# Side-chain recognition between a minibinder and a fimbrial protein

The target was a fimbrial protein from Enterobacterales.

Target sequence: MLKKLSLITIGLSLSFHAGATSFTSNVTGGTVTSNLTMMVKASCSATVGNVAFGDQAAGAIKAGTVADKNMSLDIACDTTMANYTVSFTAADGISDAAKGIIKTKANSTVGYQLKWGDDTVKAKDSVVTVGGAAIAPAKKPTAASFSIPIKVKPVALGTVVSPGAANTSVNIKLTFN

Starting minibinder sequence: SEVLVGRRPDGTRHYHPLGGDPNEMDIRVRINADPEEEEDNVEEVEVDNEDYDEVYIRRPRPQ

Co-folded model of the target and the binder:
Amino acid sequence: MLKKLSLITIGLSLSFHAGATSFTSNVTGGTVTSNLTMMVKASCSATVGNVAFGDQAAGAIKAGTVADKNMSLDIACDTTMANYTVSFTAADGISDAAKGIIKTKANSTVGYQLKWGDDTVKAKDSVVTVGGAAIAPAKKPTAASFSIPIKVKPVALGTVVSPGAANTSVNIKLTFN
Amino acid sequence: SEVLVGRRPDGTRHYHPLGGDPNEMDIRVRINADPEEEEDNVEEVEVDNEDYDEVYIRRPRPQ
């Protein structure tokens, strides 16, 4: 009586091992799927900052005395690429394609003029063509890493500069060969 | 085309092409940024990464 009852009660405690057997058999209740993912890195990457002029007097924009700022498109490739093209799209439209002047979203009196900052793509200080065909560089890449500087200058679109935010963006498409 | 974009602490953005066309990058440079402005034809899907202040995938909006 006492041994069998203790054995059965300890057997329920030892049904830890039967429960452990049940526990073991129940642990097989699923397949864990791990997704093997790999992103093959592109042969090139690019780094660029936004451009901020802060607060500017309307008179300084009208007079053309606001200093230009560079956006520098810093390109890093795993190898020296044979060639590339670059194209520009103005998010808020073009004011004067021949002068490389883009519009802003809200201020119809202020635009930005884009010029090449060095001779890499086109002659330094020549107009960046916005909204046109992709541009092949005058100088083919000679290194795996290089920079394309672009000058940005606020300009008056007419004889009056009105207060108000002069915000926009430029989309740059790079294609490598 | 999709690009992975990471914002560095100095405010510059790093672009890395994703998927289907690894030879092509679409880069947006803001002039006097408006942080509230959204781009109409592009979506940005945020991801977490310790090396950047902000990381997201920039891709065309689905139709």

All structures and binding effects described here were computed, and only experiments could confirm them.

## The third strand and the loop beyond it

The first mutant carried D26→E in the binder's third strand, and predicted binding was essentially unchanged. D26 had only grazed target N171 and I172, whereas the longer glutamate lay against target K173. Elsewhere, binder I27 lost its packing against target I172, and binder E39 its hydrogen bond to target N171, so gains and losses may have cancelled. The starting sequence remained the working design.

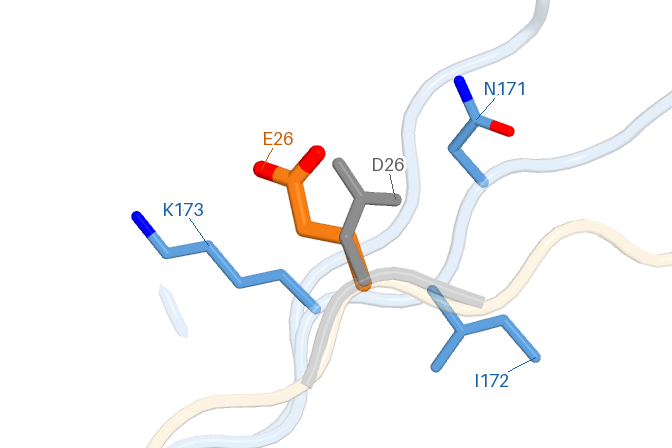
D26→E beside target N171, I172 and K173, with the old side chain in gray, the new one in orange and target residues in blue. Here and below, any dashes link polar atoms that lie close in one sampled model; a bond that most other predictions lack is treated as absent in the text.

With D26→Y at the same position, predicted affinity was lower. The tyrosine mutant could not be placed reliably on the target, which left the cause uncertain. Since glutamate had been tolerated, the site may suit an acidic group near target K173 better than a bulky ring.

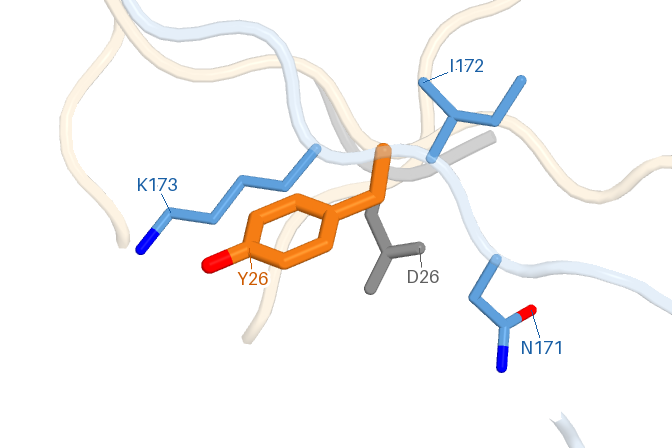
D26→Y with target N171, I172 and K173.

The neighboring substitution I27→N was expected to hurt severely. I27 had formed a backbone hydrogen bond with target I172 and packed against that residue, but the mutant gave no dependable model of the complex. Asparagine can make the same backbone bond, so the likelier problem was a polar amide in a place suited to a hydrophobic, strand-favoring side chain.

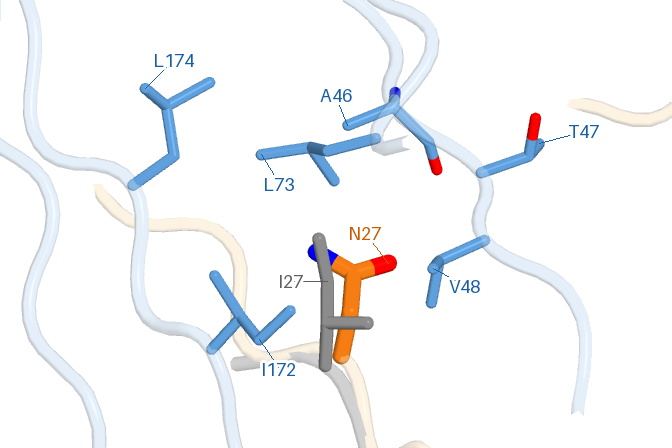
I27→N among target A46, V48, L73, I172 and L174.

In the loop beyond the strand, E39→R left predicted affinity about level. The glutamate's hydrogen bond to target N171 disappeared, the arginine found no lasting partner, and binder T12 lost its packing against target V48. Tolerance of a charge reversal suggested that this loop position contributed little.

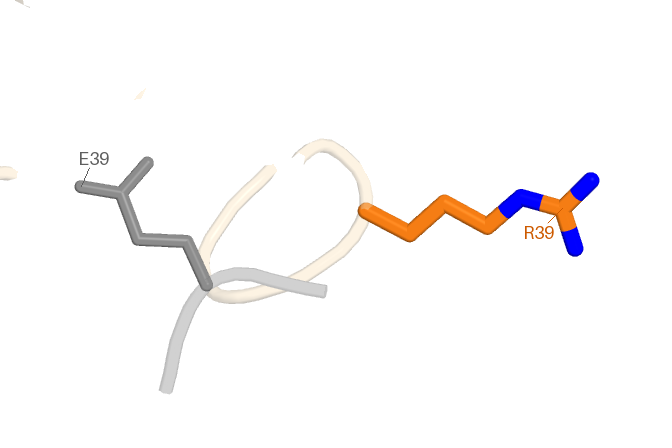
E39→R, with the old binder laid onto the new pose and no target residue close enough to be drawn.

A double mutant combined R30→F in the third strand with D40→E in the loop, and made no appreciable difference to predicted binding. F30 kept the arginine's backbone hydrogen bonds to target N50 and V51 and extended its packing from N50 to S169, while binder I27 gained contact with target V48 and L73. Neither acidic residue at position 40 engaged the target steadily. The extra packing brought no evident benefit, and the pair was not carried forward.

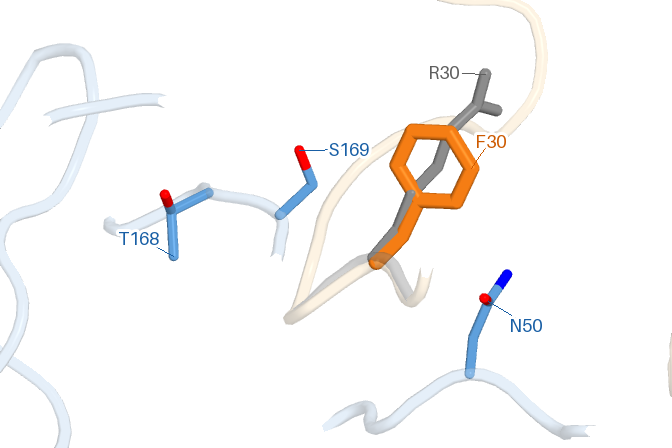
R30→F beside target N50, T168 and S169.

## The two ends of the third strand

Predicted affinity was far lower for I31→G. The isoleucine had nestled against target F53, Y112 and T168 while its backbone paired with T168, and without it no bound arrangement could be trusted. Glycine removes the whole hydrophobic side chain and also makes a strand more flexible, and either effect could have contributed.

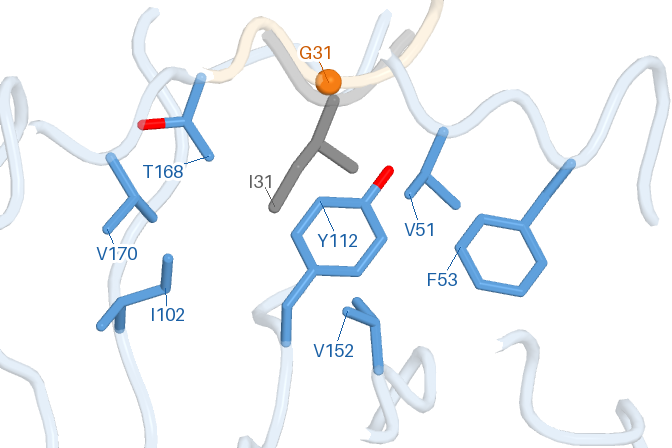
I31→G amid target residues including F53, I102, Y112 and T168.

One residue further on, where the loop began, N32→L reduced predicted binding. N32 had made backbone hydrogen bonds to target V51 and N167, and its side chain had bonded to target Y112 and the backbone of F53. The mutant's placement was uncertain, but leucine, though similar in size, has no amide with which to make those side-chain bonds. That probably accounted for the loss.

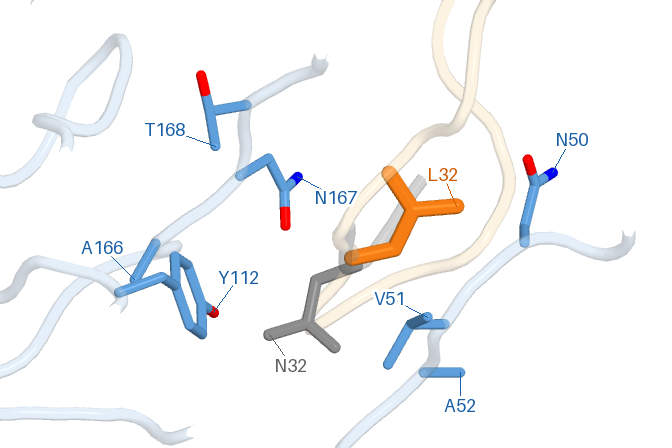
N32→L near target V51, Y112 and N167.

Near the opposite end of the strand, M25→Y was expected to hurt. The methionine had rested among target C44, S45, A46, L174 and F176, with its backbone bonded to L174. No reliable structure emerged for the mutant. A rigid ring tipped with a hydroxyl may have been too wide or too polar for a space that a flexible aliphatic chain could fill.

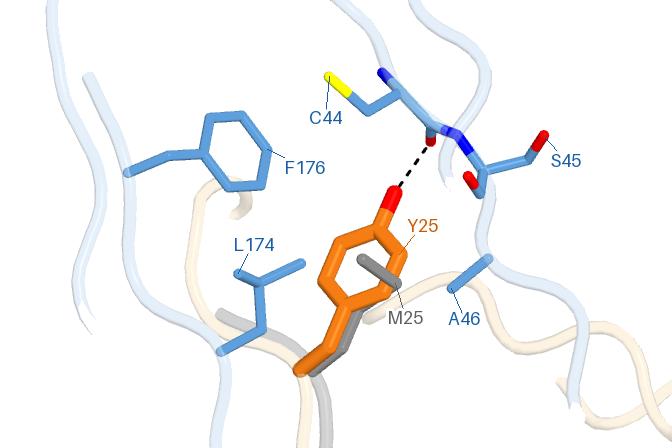
M25→Y among target C44, S45, A46, L174 and F176.

## Along the target segment from A46 to V51

The loop substitution A33→P improved predicted binding, and this mutant became the working design. Alanine had only brushed target N167, whereas proline packed against target N50. Binder E37 also lost its proximity to the like-charged target D92, and binder E39 gave up its hydrogen bond to target N171. Besides adding contact, proline restricts the backbone and may have steadied the loop next to binder N32.

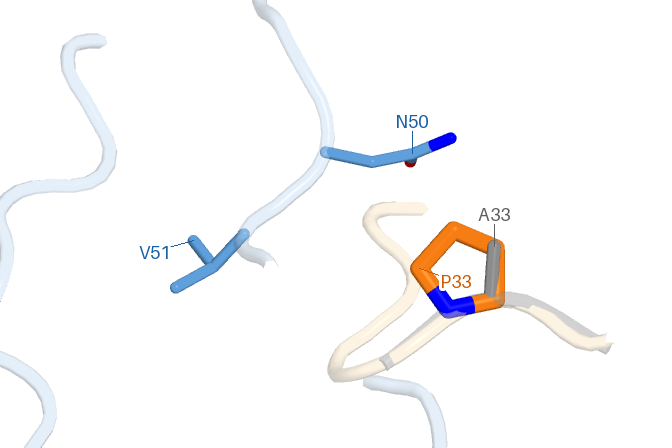
A33→P beside target N50 and V51.

In the binder's second strand, Y15→F gave a lower predicted affinity than the proline-bearing working design. Phenylalanine preserved the backbone hydrogen bond with target A46 and packed against target V48. However, binder T12 lost its own contact with V48, and binder N32 its backbone bond to target N167. These scattered changes did not clearly explain why the hydroxyl mattered, and tyrosine was retained.

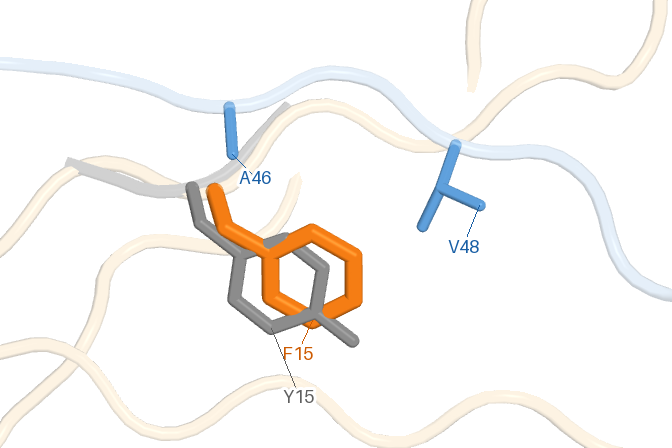
Y15→F with target A46 and V48.

R30→F was then made alone, with P33 in place, and predicted affinity was higher. The phenylalanine kept the backbone bond to target V51 and the packing against S169, but gave up the arginine's contacts with target N50. Binder R13 now hydrogen-bonded to N50, and binder Y15 and I27 gained packing against target A46 and V48, respectively, although binder H14 lost a bond to target S45.

The benefit may therefore have come from a better fit across both binder strands. Because the same substitution had been neutral alongside A33 and E40, its value appeared to depend on the surrounding sequence. F30 joined the working design.

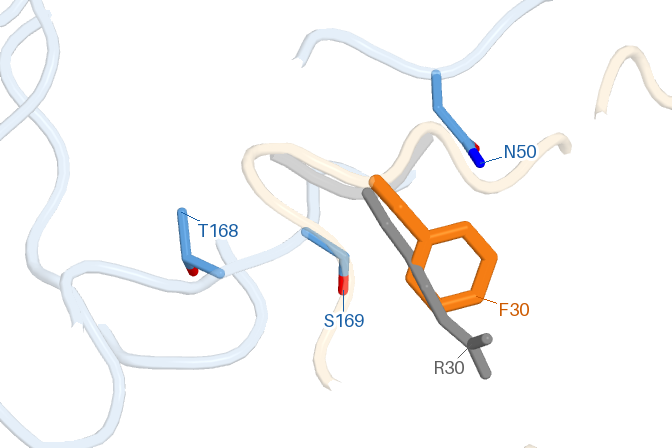
R30→F with target N50, T168 and S169.

Predicted binding was sharply reduced by G11→S in the second strand. The glycine had made only glancing contact with target N50, and the mutant could not be positioned with confidence, so the contacts offered no explanation. The site may lack room for a side chain, or require a backbone shape that glycine adopts most easily.

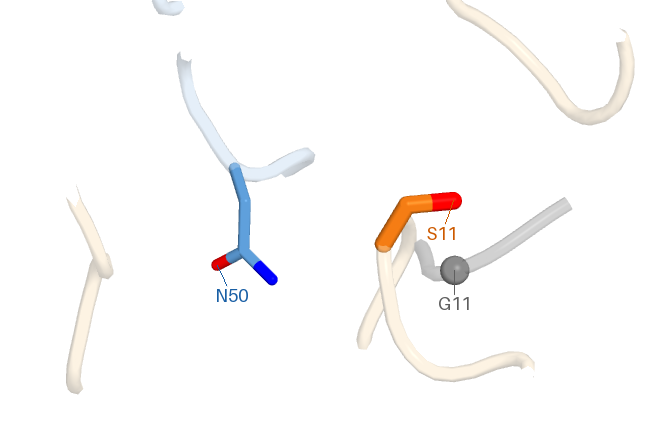
G11→S next to target N50.

The F30→T mutant had a much lower predicted affinity. Threonine retained the backbone bond to target V51, added one to N50, and replaced the ring's packing against S169 with a hydrogen bond. Among other shifts, binder I27 lost contact with target L73, and binder N23 and D26 lost hydrogen bonds to target F176 and N171, respectively. New polar bonds apparently could not replace the surface supplied by a larger side chain.

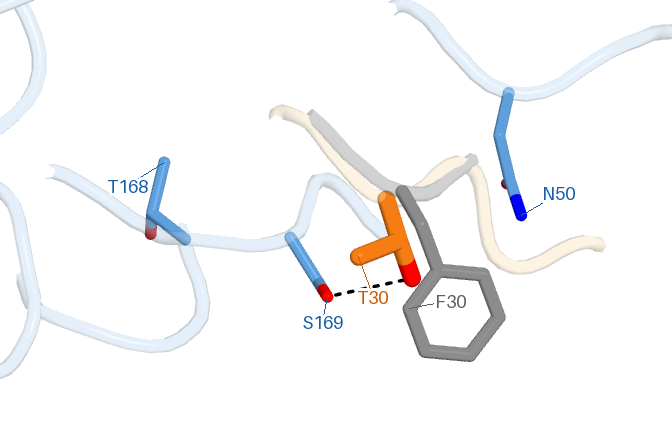
F30→T beside target N50, T168 and S169.

## The site near target L174 and the rim of the interface

Together, M25→L in the third strand and R58→W in the fifth were expected to help, and both entered the working design. Leucine kept the backbone bond to target L174 and the packing against S45 and A46, while exchanging contact with C44 and F176 for packing against L174. Tryptophan lay against target N171, which the arginine had scarcely reached.

Binder P22 also took over contact with target K41 from binder N23, and binder E37 gained packing against target K105. A compact leucine and a broad indole ring could each have improved the fit, but neither was tested alone, so the credit could not be divided.

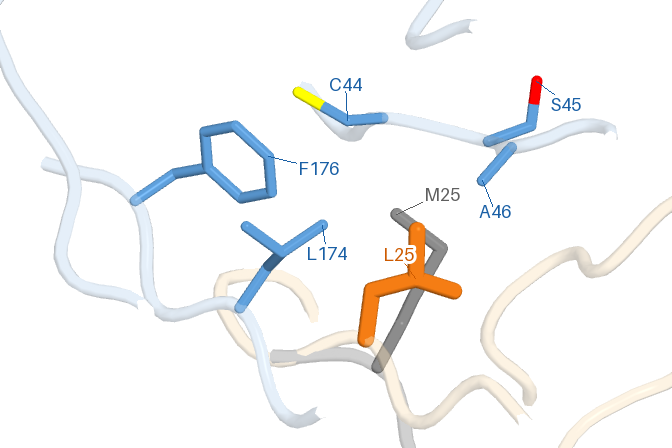
M25→L among target C44, S45, A46, L174 and F176.

On its own, D40→E left predicted binding unchanged and was not adopted. Neither side chain held a steady contact with the target, so lengthening this loop residue while keeping its charge presumably altered little at the interface.

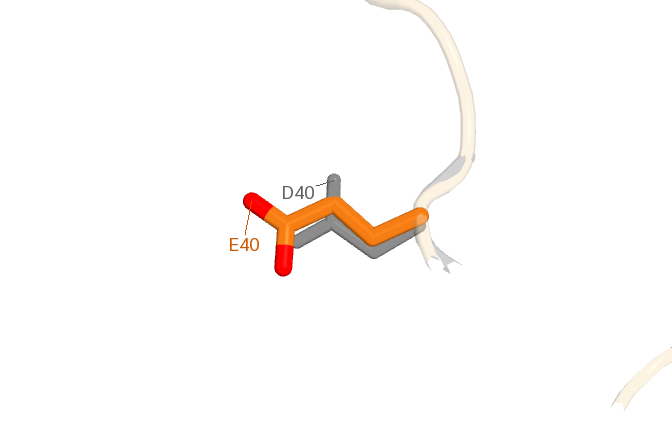
D40→E, with no target residue near enough to be shown.

Predicted affinity also stayed about the same with E37→Q. The glutamate had packed against target K105 and formed a salt bridge with it, whereas the neutral glutamine had no persistent partner. Binder I27 meanwhile gained contact with target V48. Salt bridges between surface loops often yield little because water competes for both charges, which may have been the case here. The working design kept E37.

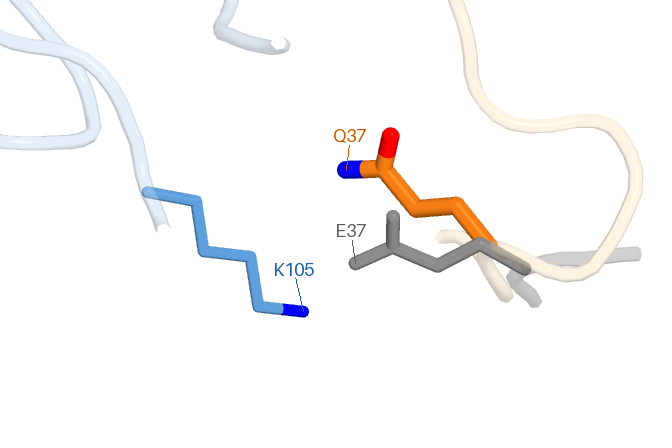
E37→Q with target K105.

In the second strand, H14→V was expected neither to help nor to hurt, and it was not carried forward. The histidine's hydrogen bond to target T47 gave way to valine packing against the same residue. Binder H16 gained contact with target S45, and binder I27 replaced L25 in packing against target L174. Threonine offers both a hydroxyl and a methyl group, which may explain why either partner served.

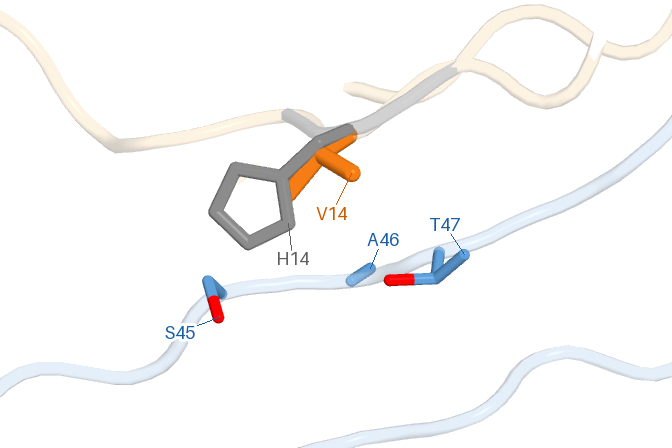
H14→V alongside target S45, A46 and T47.

## Around target V51 and F53

N32→I greatly reduced predicted binding. Isoleucine retained only the backbone bond with target V51, losing the asparagine's hydrogen bonds to target F53, Y112 and N167 as well as its packing against F53 and N167. Taken with the leucine mutant, this suggested that the site depended on an amide able to donate and accept hydrogen bonds, and that hydrophobic bulk was a poor substitute.

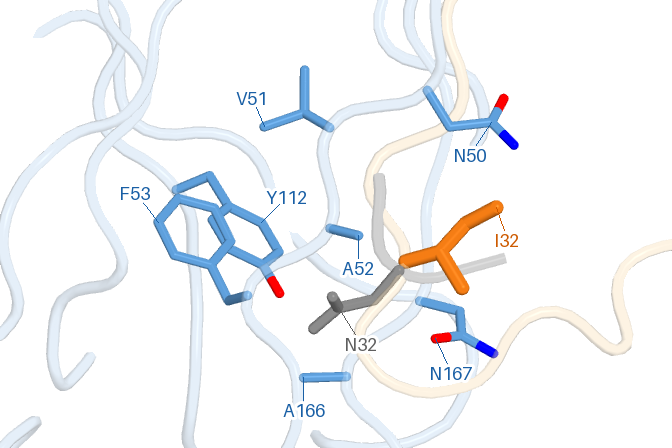
N32→I near target V51, F53, Y112 and N167.

With F30→L, predicted affinity was lower. Leucine kept the backbone bond to target V51 but packed against N50 instead of S169. Binder I27 gained contact with target V48, while binder I31 lost its packing against target F53. The aromatic ring may have helped to seat this end of the strand, a role that leucine seemed to fill only in part.

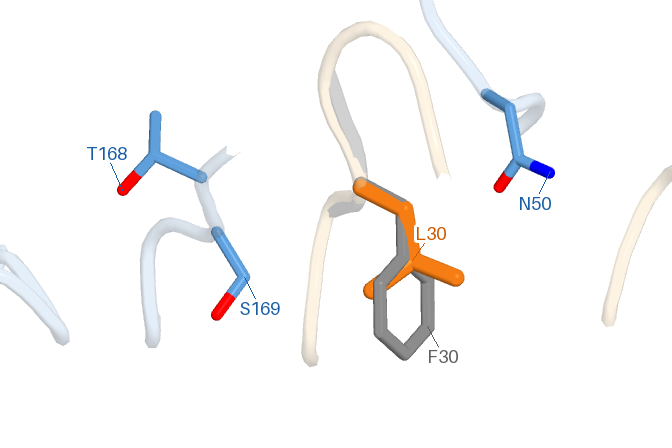
F30→L beside target N50, T168 and S169.

## The interface as a whole

The best design carried M25→L, R30→F, A33→P and R58→W. Its predicted affinity was far higher than that of the starting design, and its interface was modelled with confidence.

Final minibinder sequence: SEVLVGRRPDGTRHYHPLGGDPNELDIRVFINPDPEEEEDNVEEVEVDNEDYDEVYIWRPRPQ

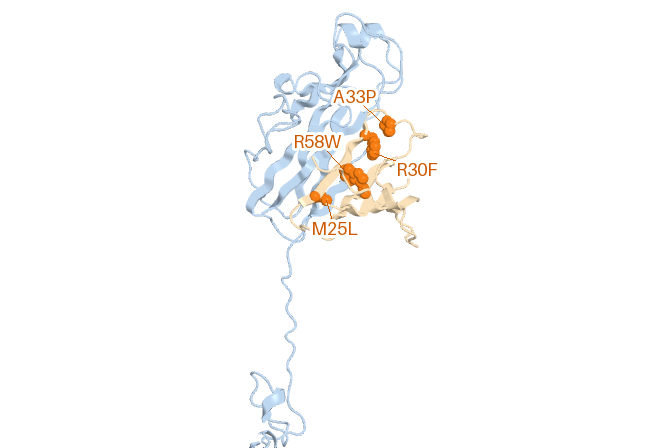
The whole final complex, with the target in pale blue, the binder in pale orange and side chains that differ from the start as orange spheres.

The predictions favored a binder that paired its backbone with the target's strands. Binder N23, L25, I27, V29 and I31 bonded in order to target F176, L174, I172, V170 and T168, while binder R13 and Y15 paired with target V48 and A46, and binder F30 and N32 with target V51. On this framework, the favored binder side chains were aliphatic at alternating positions: leucine or methionine at 25, isoleucine at 27 and 31, and valine at 29, which was never varied. Around them, the predictions preferred glycine at 11, tyrosine at 15, asparagine at 32, and proline at 33 accompanied by phenylalanine at 30. Tryptophan at 58 was supported only jointly with leucine at 25.

Binder positions 14, 37, 39 and 40 tolerated the substitutions tried, and position 26 accepted either acidic residue. The predictions argued against tyrosine at 25 or 26, phenylalanine at 15, and leucine at 30 or 32. They argued most strongly against serine at 11, a polar amide at 27, a small polar residue at 30, removal of the side chain at 31, and isoleucine in place of the hydrogen-bonding asparagine at 32.